Researcher: The target is the bacterial toxin HigB-1: MIQSFADKDSRAFFEGKRVRRLERVAGPLVRKLTQLDEADELRDLASVPGNRLERLHTGEYSIRVNQQMRIVFRWTDEGPSHVKVEDYH

The starting nanobody, numbered sequentially along its chain, is: EVQLVESGGGLVQPGGSLRLSCAASGGTISSYIIGWFRQAPGKEREFVAAILASSGSTAYADSVKGRFTISADNSKNTAYLQMNSLKPEDTAVYYCAKGLAGFGDDWGQGTLVTVSS

Co-folded model of the target and the binder:
């Protein structure tokens, strides 16, 4: 279960609010955030090929939303934390 | 705050169709992302489909893509899940929620869909 968000837009979107910068990816983003919220361990995320789970040099992890956007998060014993949706270009 | 009520479930044969409704009150669905989720006996709740009611942007779980269609009618303040080509594996209680419902435990009673010969 997602423990926390790193920015207001990502939190607002997860709570179901309209977020202008995320509108074009809203559908895929709901799907990916649901997968992240339901994950019990990183293996659950890694088993989905489209996620392209990656460990960043910061120690955070990422899963892909589309060619332009990703979800970055820390993995803790309680679940993902400091979740943010960002453009990686 | 917005309240969502599911309806339209029932018993249907494999290959059949049903349309579920998610009626909203106390708020306007065009301000929210509306999601459908389902829970089969002994399984965890899973994502089915979502719509951003203001733009019509949608997403589907891979297991239902091509068979299910989510839509919204803003004039009726209602979202719909049209389920076609139903399979026994689609048997579940179906829930609608605003957003992903991860922080608000706003799950309603749901509506039971049974796909059985």
């Amino acid at each position: 279960m997602i423990q926390s968000f790193a920015d207001k837009d990502s939190r607002a979107f997860f709570e179901g609010k309209r977020v202008r910068r995320l509108e074009r990816v809203a559908g895929p983003l709901v799907r990916k955030l649901t997968q992240l919220d339901e994950a019990d361990e990183l293996r659950d995320l890694a088993s989905v090929p489209g996620n392209r789970l990656e460990r960043l040099h910061t120690g955070e992890y990422s899963i892909r939303v589309n060619q332009q956007m990703r979800i970055v998060f820390r993995w803790t014993d309680e679940g993902p934390s400091h979740v943010k949706v960002e453009d990686y270009h | 705050e917005v309240q969502l009520v599911e309806s339209g479930g029932g018993l249907v044969q494999p290959g059949g169709s049903l349309r579920l409704s998610c009626a909203a009150s106390g708020g306007t669905i065009s301000s929210y992302i509306i999601g459908w989720f389902r829970q089969a006996p002994g399984k965890e709740r899973e994502f089915v489909a979502a719509i951003l009611a203001s733009s019509g942007s949608t997403a589907y779980a891979d297991s239902v893509k091509g068979r299910f269609t989510i839509s919204a009618d803003n004039s009726k303040n209602t979202a719909y899940l049209q389920m076609n080509s139903l399979k026994p594996e689609d048997t579940a209680v179906y829930y609608c929620a605003k957003g992903l419902a991860g922080f608000g435990d706003d799950w309603g009673q749901g509506t039971l869909v049974t796909v059985s010969s």

Modeller: All the structures and binding outcomes here are computer predictions, not laboratory measurements.

Researcher: What does threonine in place of Ala101, in the nanobody's CDR3, do?

Modeller: Ala101 has no contacts to go by, because the starting design has no reliable placement on the target. The variant scores about level with it and is just as hard to place, so the start remains our baseline.

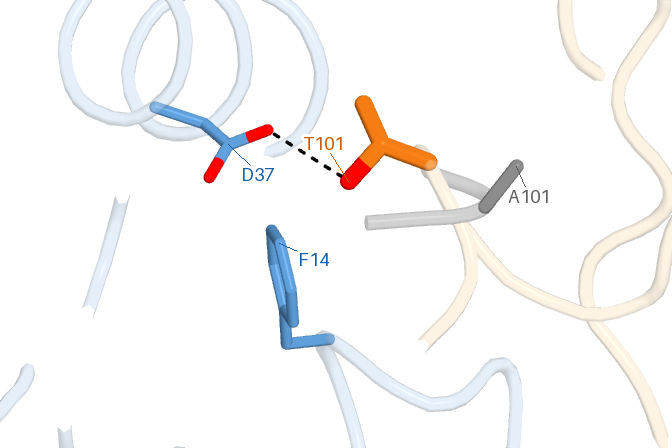
Threonine in place of Ala101 near target Phe14 and Asp37, with the old side chain gray, the new one orange and target residues blue. Only one of the repeated predictions is pictured each time, with dashes for its possible hydrogen bonds; the description keeps to bonds found in a majority of the models.

Researcher: And isoleucine in place of both Leu52 in CDR2 and Leu100 in CDR3?

Modeller: Neither leucine has a dependable contact yet. The calculation has no real preference, and the baseline stays. With both poses uncertain, this says little about which shape either position needs.

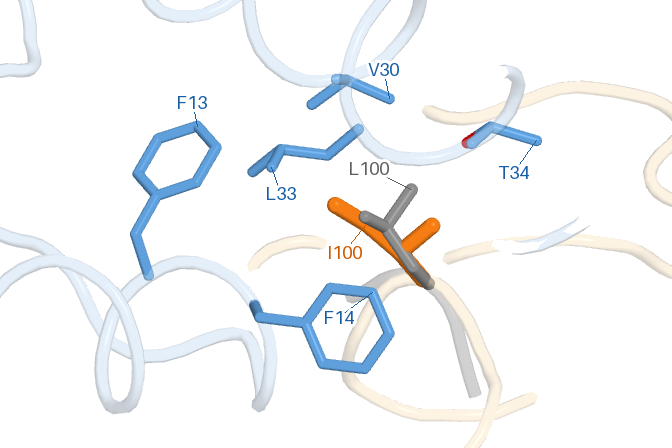
Isoleucine in place of Leu100, with target Phe13, Phe14, Val30, Leu33 and Thr34.

Researcher: How about threonine in place of Gly102, also in CDR3?

Modeller: The glycine likewise has no established partner. This variant is a better predicted binder and becomes the baseline. A credible pose emerges, with Thr102 just grazing the target's Met1. So light a contact hardly explains the gain. Threonine allows fewer backbone conformations than glycine, so it may steady the loop.

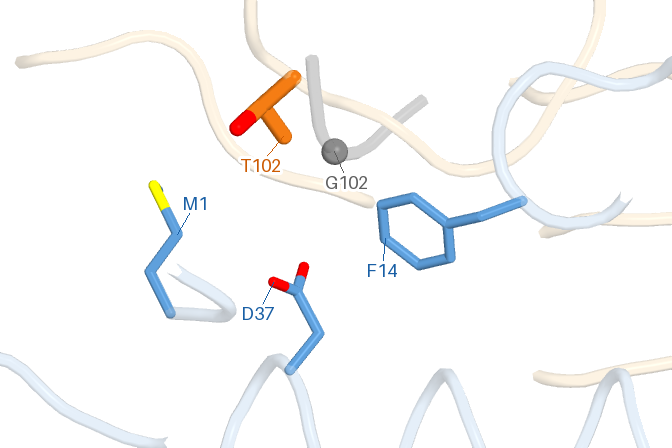
Threonine in place of Gly102, with target Met1, Phe14 and Asp37.

Researcher: With Thr102 present, what happens with threonine in place of Ala101?

Modeller: Ala101 now rests against the target's Phe14. The variant scores about the same as the baseline, so alanine stays. Threonine lies against the same ring, and its extra methyl and hydroxyl apparently fit without adding much.

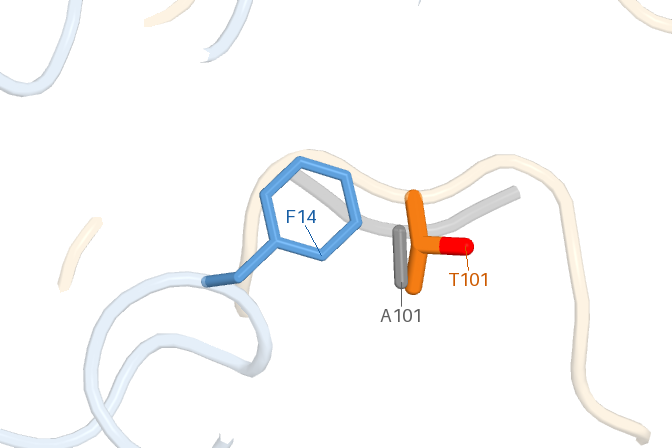
Threonine in place of Ala101, beside target Phe14.

Researcher: Take tyrosine in place of Ala59 in CDR2, with threonine in place of Leu100. What do the original residues touch?

Modeller: Ala59 sits against Val30 and Arg31 on a target helix. Leu100 nestles against the target's Phe14 and Val30, and its backbone hydrogen-bonds to that of Phe14. The pair is disfavored by the calculation, and the pose becomes uncertain. Tyrosine may crowd the helix, or the shorter, more polar threonine may cover the hydrophobic patch poorly. The two effects cannot be separated.

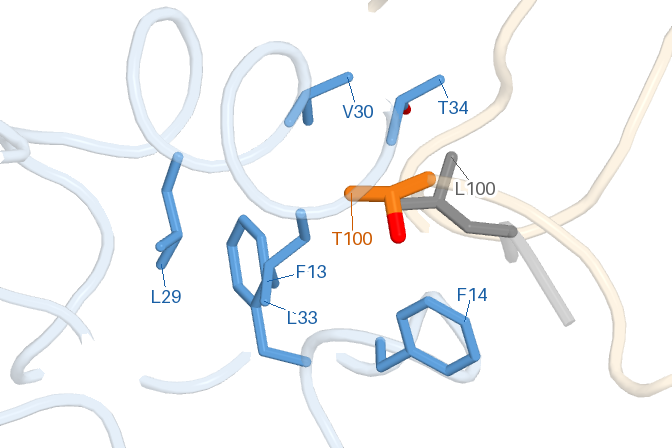
Threonine in place of Leu100, with target Phe13, Phe14, Leu29, Val30, Leu33 and Thr34.

Researcher: What about leucine in place of Ser57 in CDR2, plus glutamate in place of Leu100?

Modeller: Ser57 only brushes the target's Gly27, while Leu100 lies on Phe14 and Val30. This variant scores far below the baseline and has no trustworthy pose. Burying a carboxylate against nonpolar side chains would cost it its surrounding water with little in return. That is a plausible cause, though Leu57 could contribute.

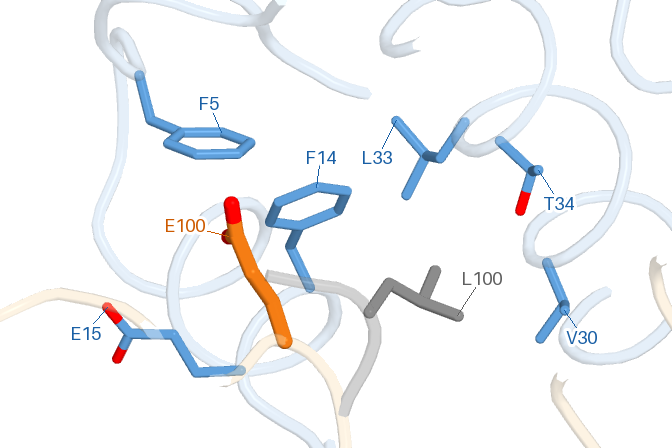
Glutamate in place of Leu100, laid onto the earlier design's pose, with target Phe5, Phe14, Glu15, Val30, Leu33 and Thr34.

Researcher: How does histidine in place of Gly99, in CDR3, fare?

Modeller: Gly99 skims the target's Phe14, Glu15 and Gly16, where a helix runs into a loop. The variant is a much poorer predicted binder, and its placement is unreliable. Light contact need not mean spare room: glycine may be what lets the two chains approach so closely.

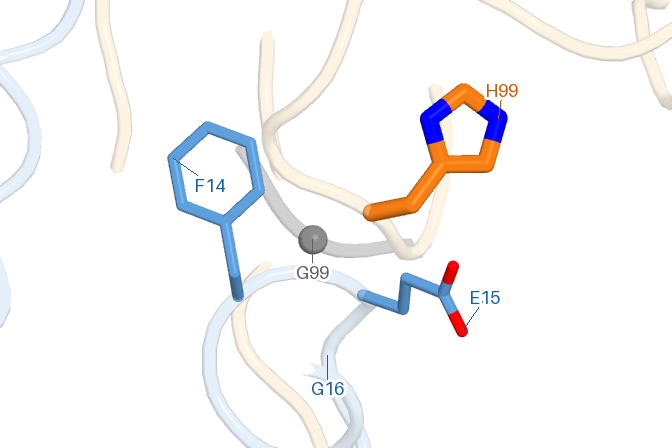
Histidine in place of Gly99, laid onto the earlier design's pose, with target Phe14, Glu15 and Gly16.

Researcher: Suppose we put glycine in place of Ser57 and phenylalanine in place of Leu100.

Modeller: The serine lightly meets the target's Gly27, and the leucine contacts Phe14 and Val30. The result scores below the baseline, without a well-defined pose. Phenylalanine keeps the position hydrophobic, but its flat, rigid ring may not fit where leucine does. Glycine could also loosen CDR2, so neither substitution can be singled out.

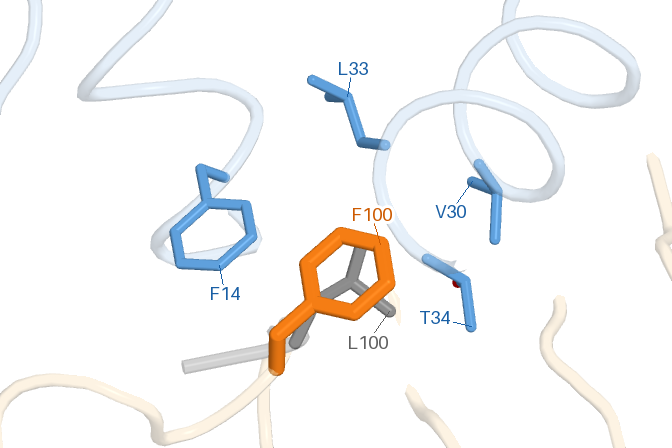
Phenylalanine in place of Leu100, with target Phe14, Val30, Leu33 and Thr34.

Researcher: And tryptophan in place of Ala101?

Modeller: That alanine leans on the target's Phe14. Tryptophan is disfavored by the calculation, and the binding arrangement is no longer clear. Since threonine is tolerated here, the likely limit is size, with a bulky indole having trouble fitting beside Phe14.

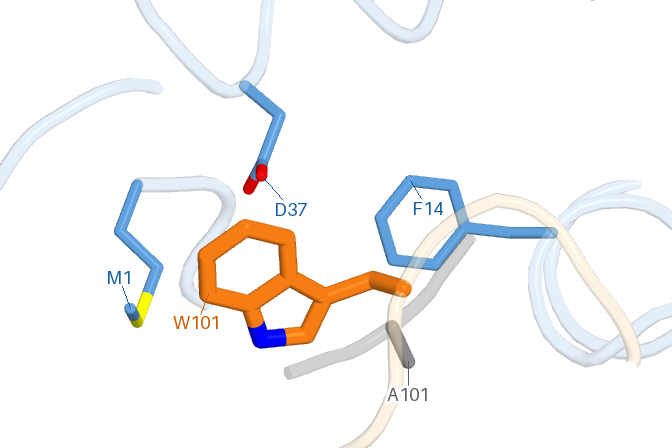
Tryptophan in place of Ala101, with target Met1, Phe14 and Asp37.

Researcher: What does proline in place of Gly99 do?

Modeller: The glycine passes close to target residues Phe14 through Gly16. Proline scores far below it, leaving no dependable pose. Its ring adds bulk, removes the backbone NH and restricts the backbone's angles. That could displace neighboring Leu100 and its hydrogen bond to the target.

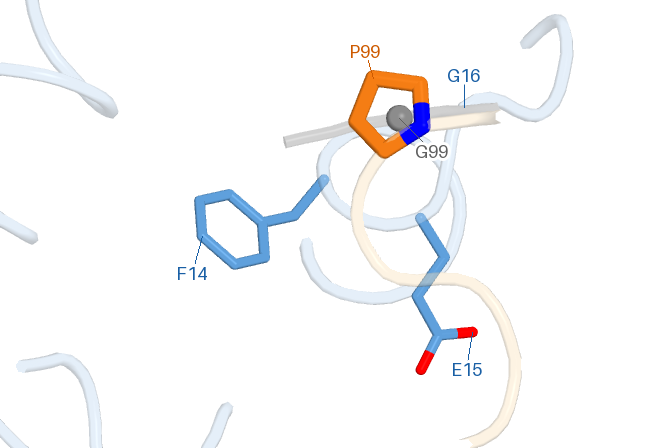
Proline in place of Gly99, laid onto the earlier design's pose, with target Phe14, Glu15 and Gly16.

Researcher: How about leucine in place of Ser57 together with tyrosine in place of Gly99?

Modeller: Both original residues make only glancing contact with the target, Ser57 at Gly27 and Gly99 at Phe14 through Gly16. The variant is a poorer predicted binder and cannot be placed with confidence. Crowding by tyrosine would fit the other results at position 99, but Leu57's own effect is unknown.

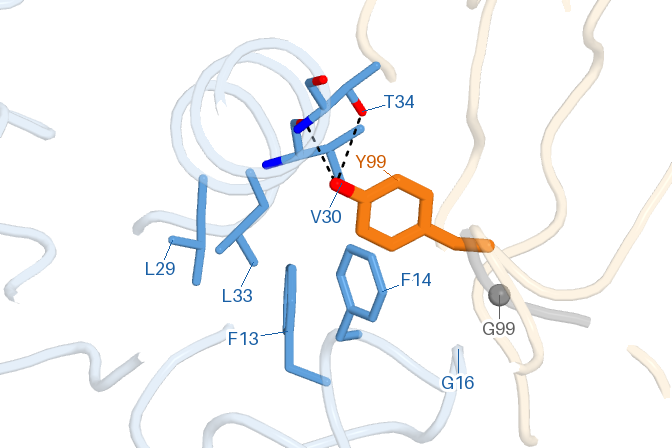
Tyrosine in place of Gly99, with target Phe13, Phe14, Gly16, Leu29, Val30, Leu33 and Thr34.

Researcher: What about glutamine in place of Ala50, in CDR2?

Modeller: Ala50 just reaches the target's Val30. The calculation strongly disfavors glutamine, and the pose becomes doubtful. A longer side chain ending in a polar amide probably finds neither room nor hydrogen-bond partners against this nonpolar part of the helix.

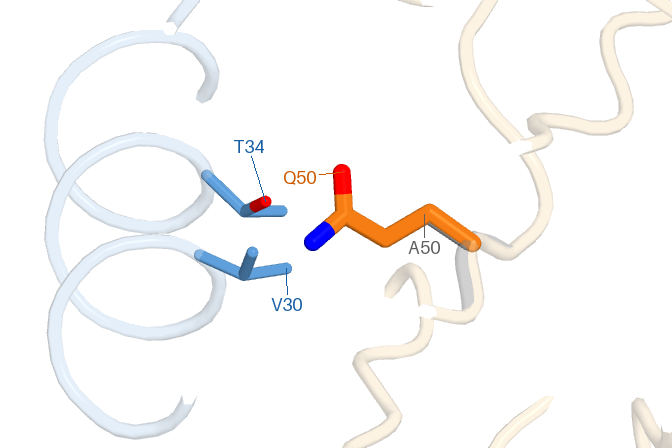
Glutamine in place of Ala50, laid onto the earlier design's pose, with target Val30 and Thr34.

Researcher: In CDR1, what comes of glutamate in place of Ser31?

Modeller: Ser31 grazes the target's Gly16 and Arg18. The variant scores on a par with the baseline, so serine is kept. Glu31 hydrogen-bonds to Arg18, but backbone to backbone, and no salt bridge appears. The new charge seems to go unused despite the arginine nearby.

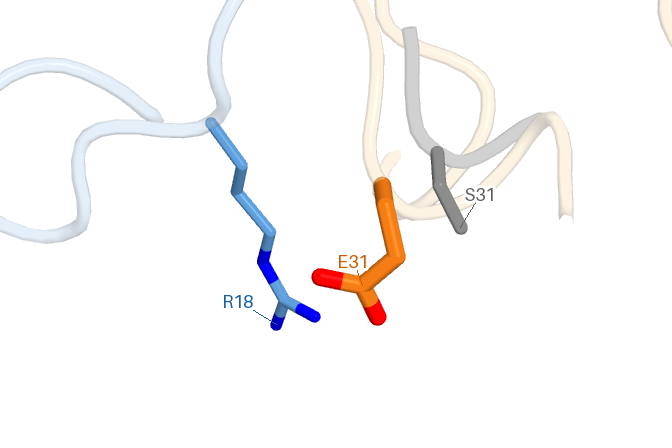
Glutamate in place of Ser31, beside target Arg18.

Researcher: And arginine in place of Gly99?

Modeller: Gly99's light contacts with the target include acidic Glu15, along with Phe14 and Gly16. The arginine variant is a far poorer predicted binder, with no settled pose. Any attraction to Glu15 does not make up the loss. Chemically diverse replacements all fare badly here, suggesting a need for glycine's tiny size or backbone freedom.

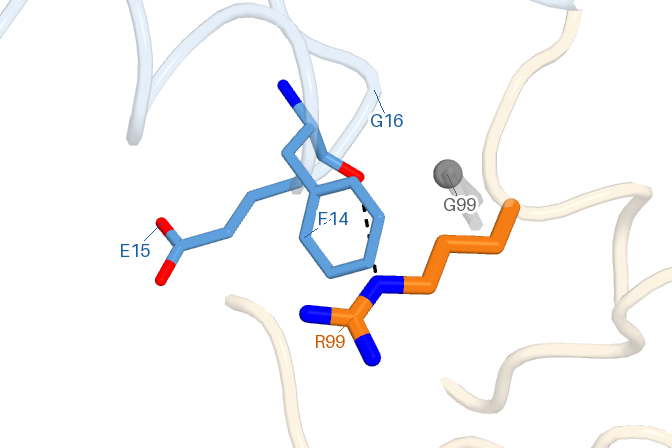
Arginine in place of Gly99, with target Phe14, Glu15 and Gly16.

Researcher: What if histidine in place of Gly99 comes with methionine in place of Phe103, further along CDR3?

Modeller: Gly99 skirts the target's Phe14 through Gly16, and Phe103 presses against Phe14. The combination scores far below the baseline, and its pose is unreliable. Histidine alone already causes a large drop, so we learn little about methionine except that it offers no rescue.

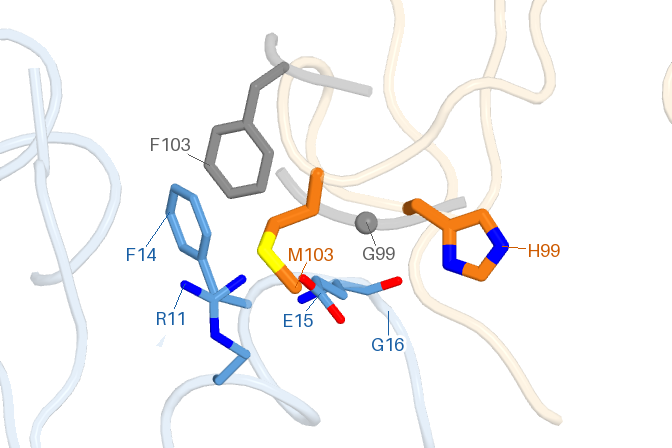
Methionine in place of Phe103 and histidine in place of Gly99, laid onto the earlier design's pose, with target Arg11, Phe14, Glu15 and Gly16.

Researcher: How does arginine in place of Phe103 fare?

Modeller: Phe103's contact is with the ring of the target's Phe14. This variant is a far better predicted binder and becomes the baseline, with Thr102 retained. Arg103 lies along the target's Met1 and forms a salt bridge with Asp37. Arginine probably suits this spot because its hydrocarbon stem can meet methionine while its charged tip reaches the acid.

Hydrogen bonds also appear elsewhere, from the backbone of framework Phe47 to target Glu38, from CDR2's Ser54 to target Arg18, and between the backbones of Ala101 and target Phe14. The whole nanobody seems to seat more firmly in the model.

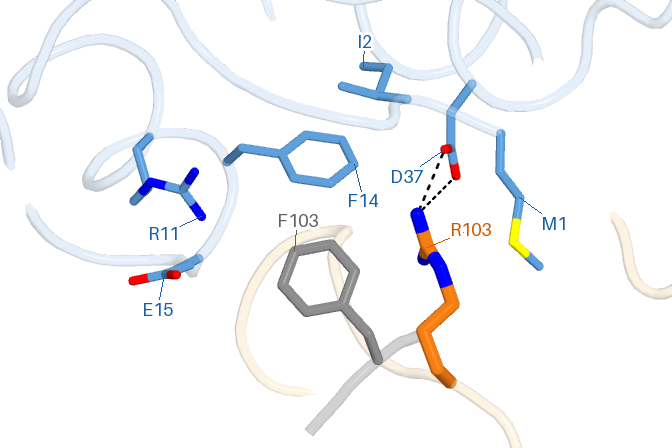
Arginine in place of Phe103, with target Met1, Ile2, Arg11, Phe14, Glu15 and Asp37.

Researcher: On that baseline, what about threonine in place of Ala101 with arginine in place of Thr102?

Modeller: Ala101 touches the target's Phe14 and Glu15 and has that backbone hydrogen bond, while Thr102 now has no consistent contact. The pair is favored by the calculation and is carried forward.

Arg102 lies against the target's Met1 and Glu38, forms a salt bridge with Asp37 and hydrogen-bonds to Asp37's backbone, while Arg103 gives up its own salt bridge. Thr101 keeps only the packing against Phe14, and Leu100 now also reaches target Thr34. Arg102's fit to the acidic patch is the likelier source of the gain, since Thr101 makes no difference on earlier baselines, but neither substitution is isolated here.

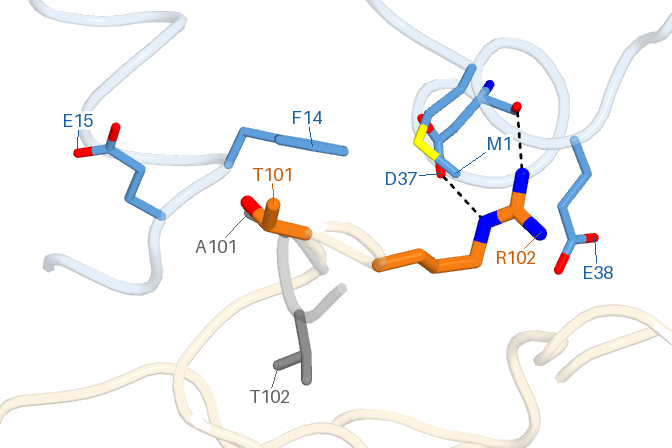
Threonine in place of Ala101 and arginine in place of Thr102, with target Met1, Phe14, Glu15, Asp37 and Glu38.

Researcher: Which design comes out best overall?

Modeller: The one carrying Thr101, Arg102 and Arg103. It scores far above the start and has a confidently predicted interface. Its sequence is: EVQLVESGGGLVQPGGSLRLSCAASGGTISSYIIGWFRQAPGKEREFVAAILASSGSTAYADSVKGRFTISADNSKNTAYLQMNSLKPEDTAVYYCAKGLTRRGDDWGQGTLVTVSS

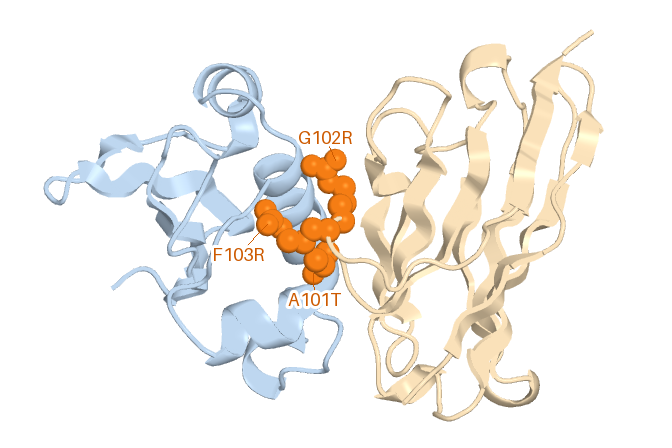
The whole final complex, with the target pale blue, the nanobody pale orange and side chains that differ from the start as orange spheres.

Researcher: So what does this target want from a binder?

Modeller: The predictions favor a snug hydrophobic center with positive charge beside it. Leu100 covers the target's Phe14, Val30 and Thr34 and hydrogen-bonds to Phe14's backbone, flanked by glycine at 99 and a small residue, alanine or threonine, at 101. Arginines at 102 and 103 suit the target's N-terminus and acidic patch. Both meet Met1, with Arg102 pairing with Asp37 and Arg103 hydrogen-bonding to the backbone of Ile2.

Unchanged residues complete the modelled interface. Ile33 in CDR1 meets target Phe13 and Gly16, with a backbone hydrogen bond to the latter. Phe47 and Ala59 lie along the target helix bearing Val30, Leu52 rests on target Arg18 and Glu23, and Ser54 hydrogen-bonds to Arg18.

The calculation argues against replacing the nanobody's Gly99, or putting glutamine at 50 or tryptophan at 101. It also disfavors variants with threonine, glutamate or phenylalanine at 100, though each includes a second substitution. Overall, it favors keeping the close-fitting positions small and placing long, positively charged side chains where they can reach the target's Asp37.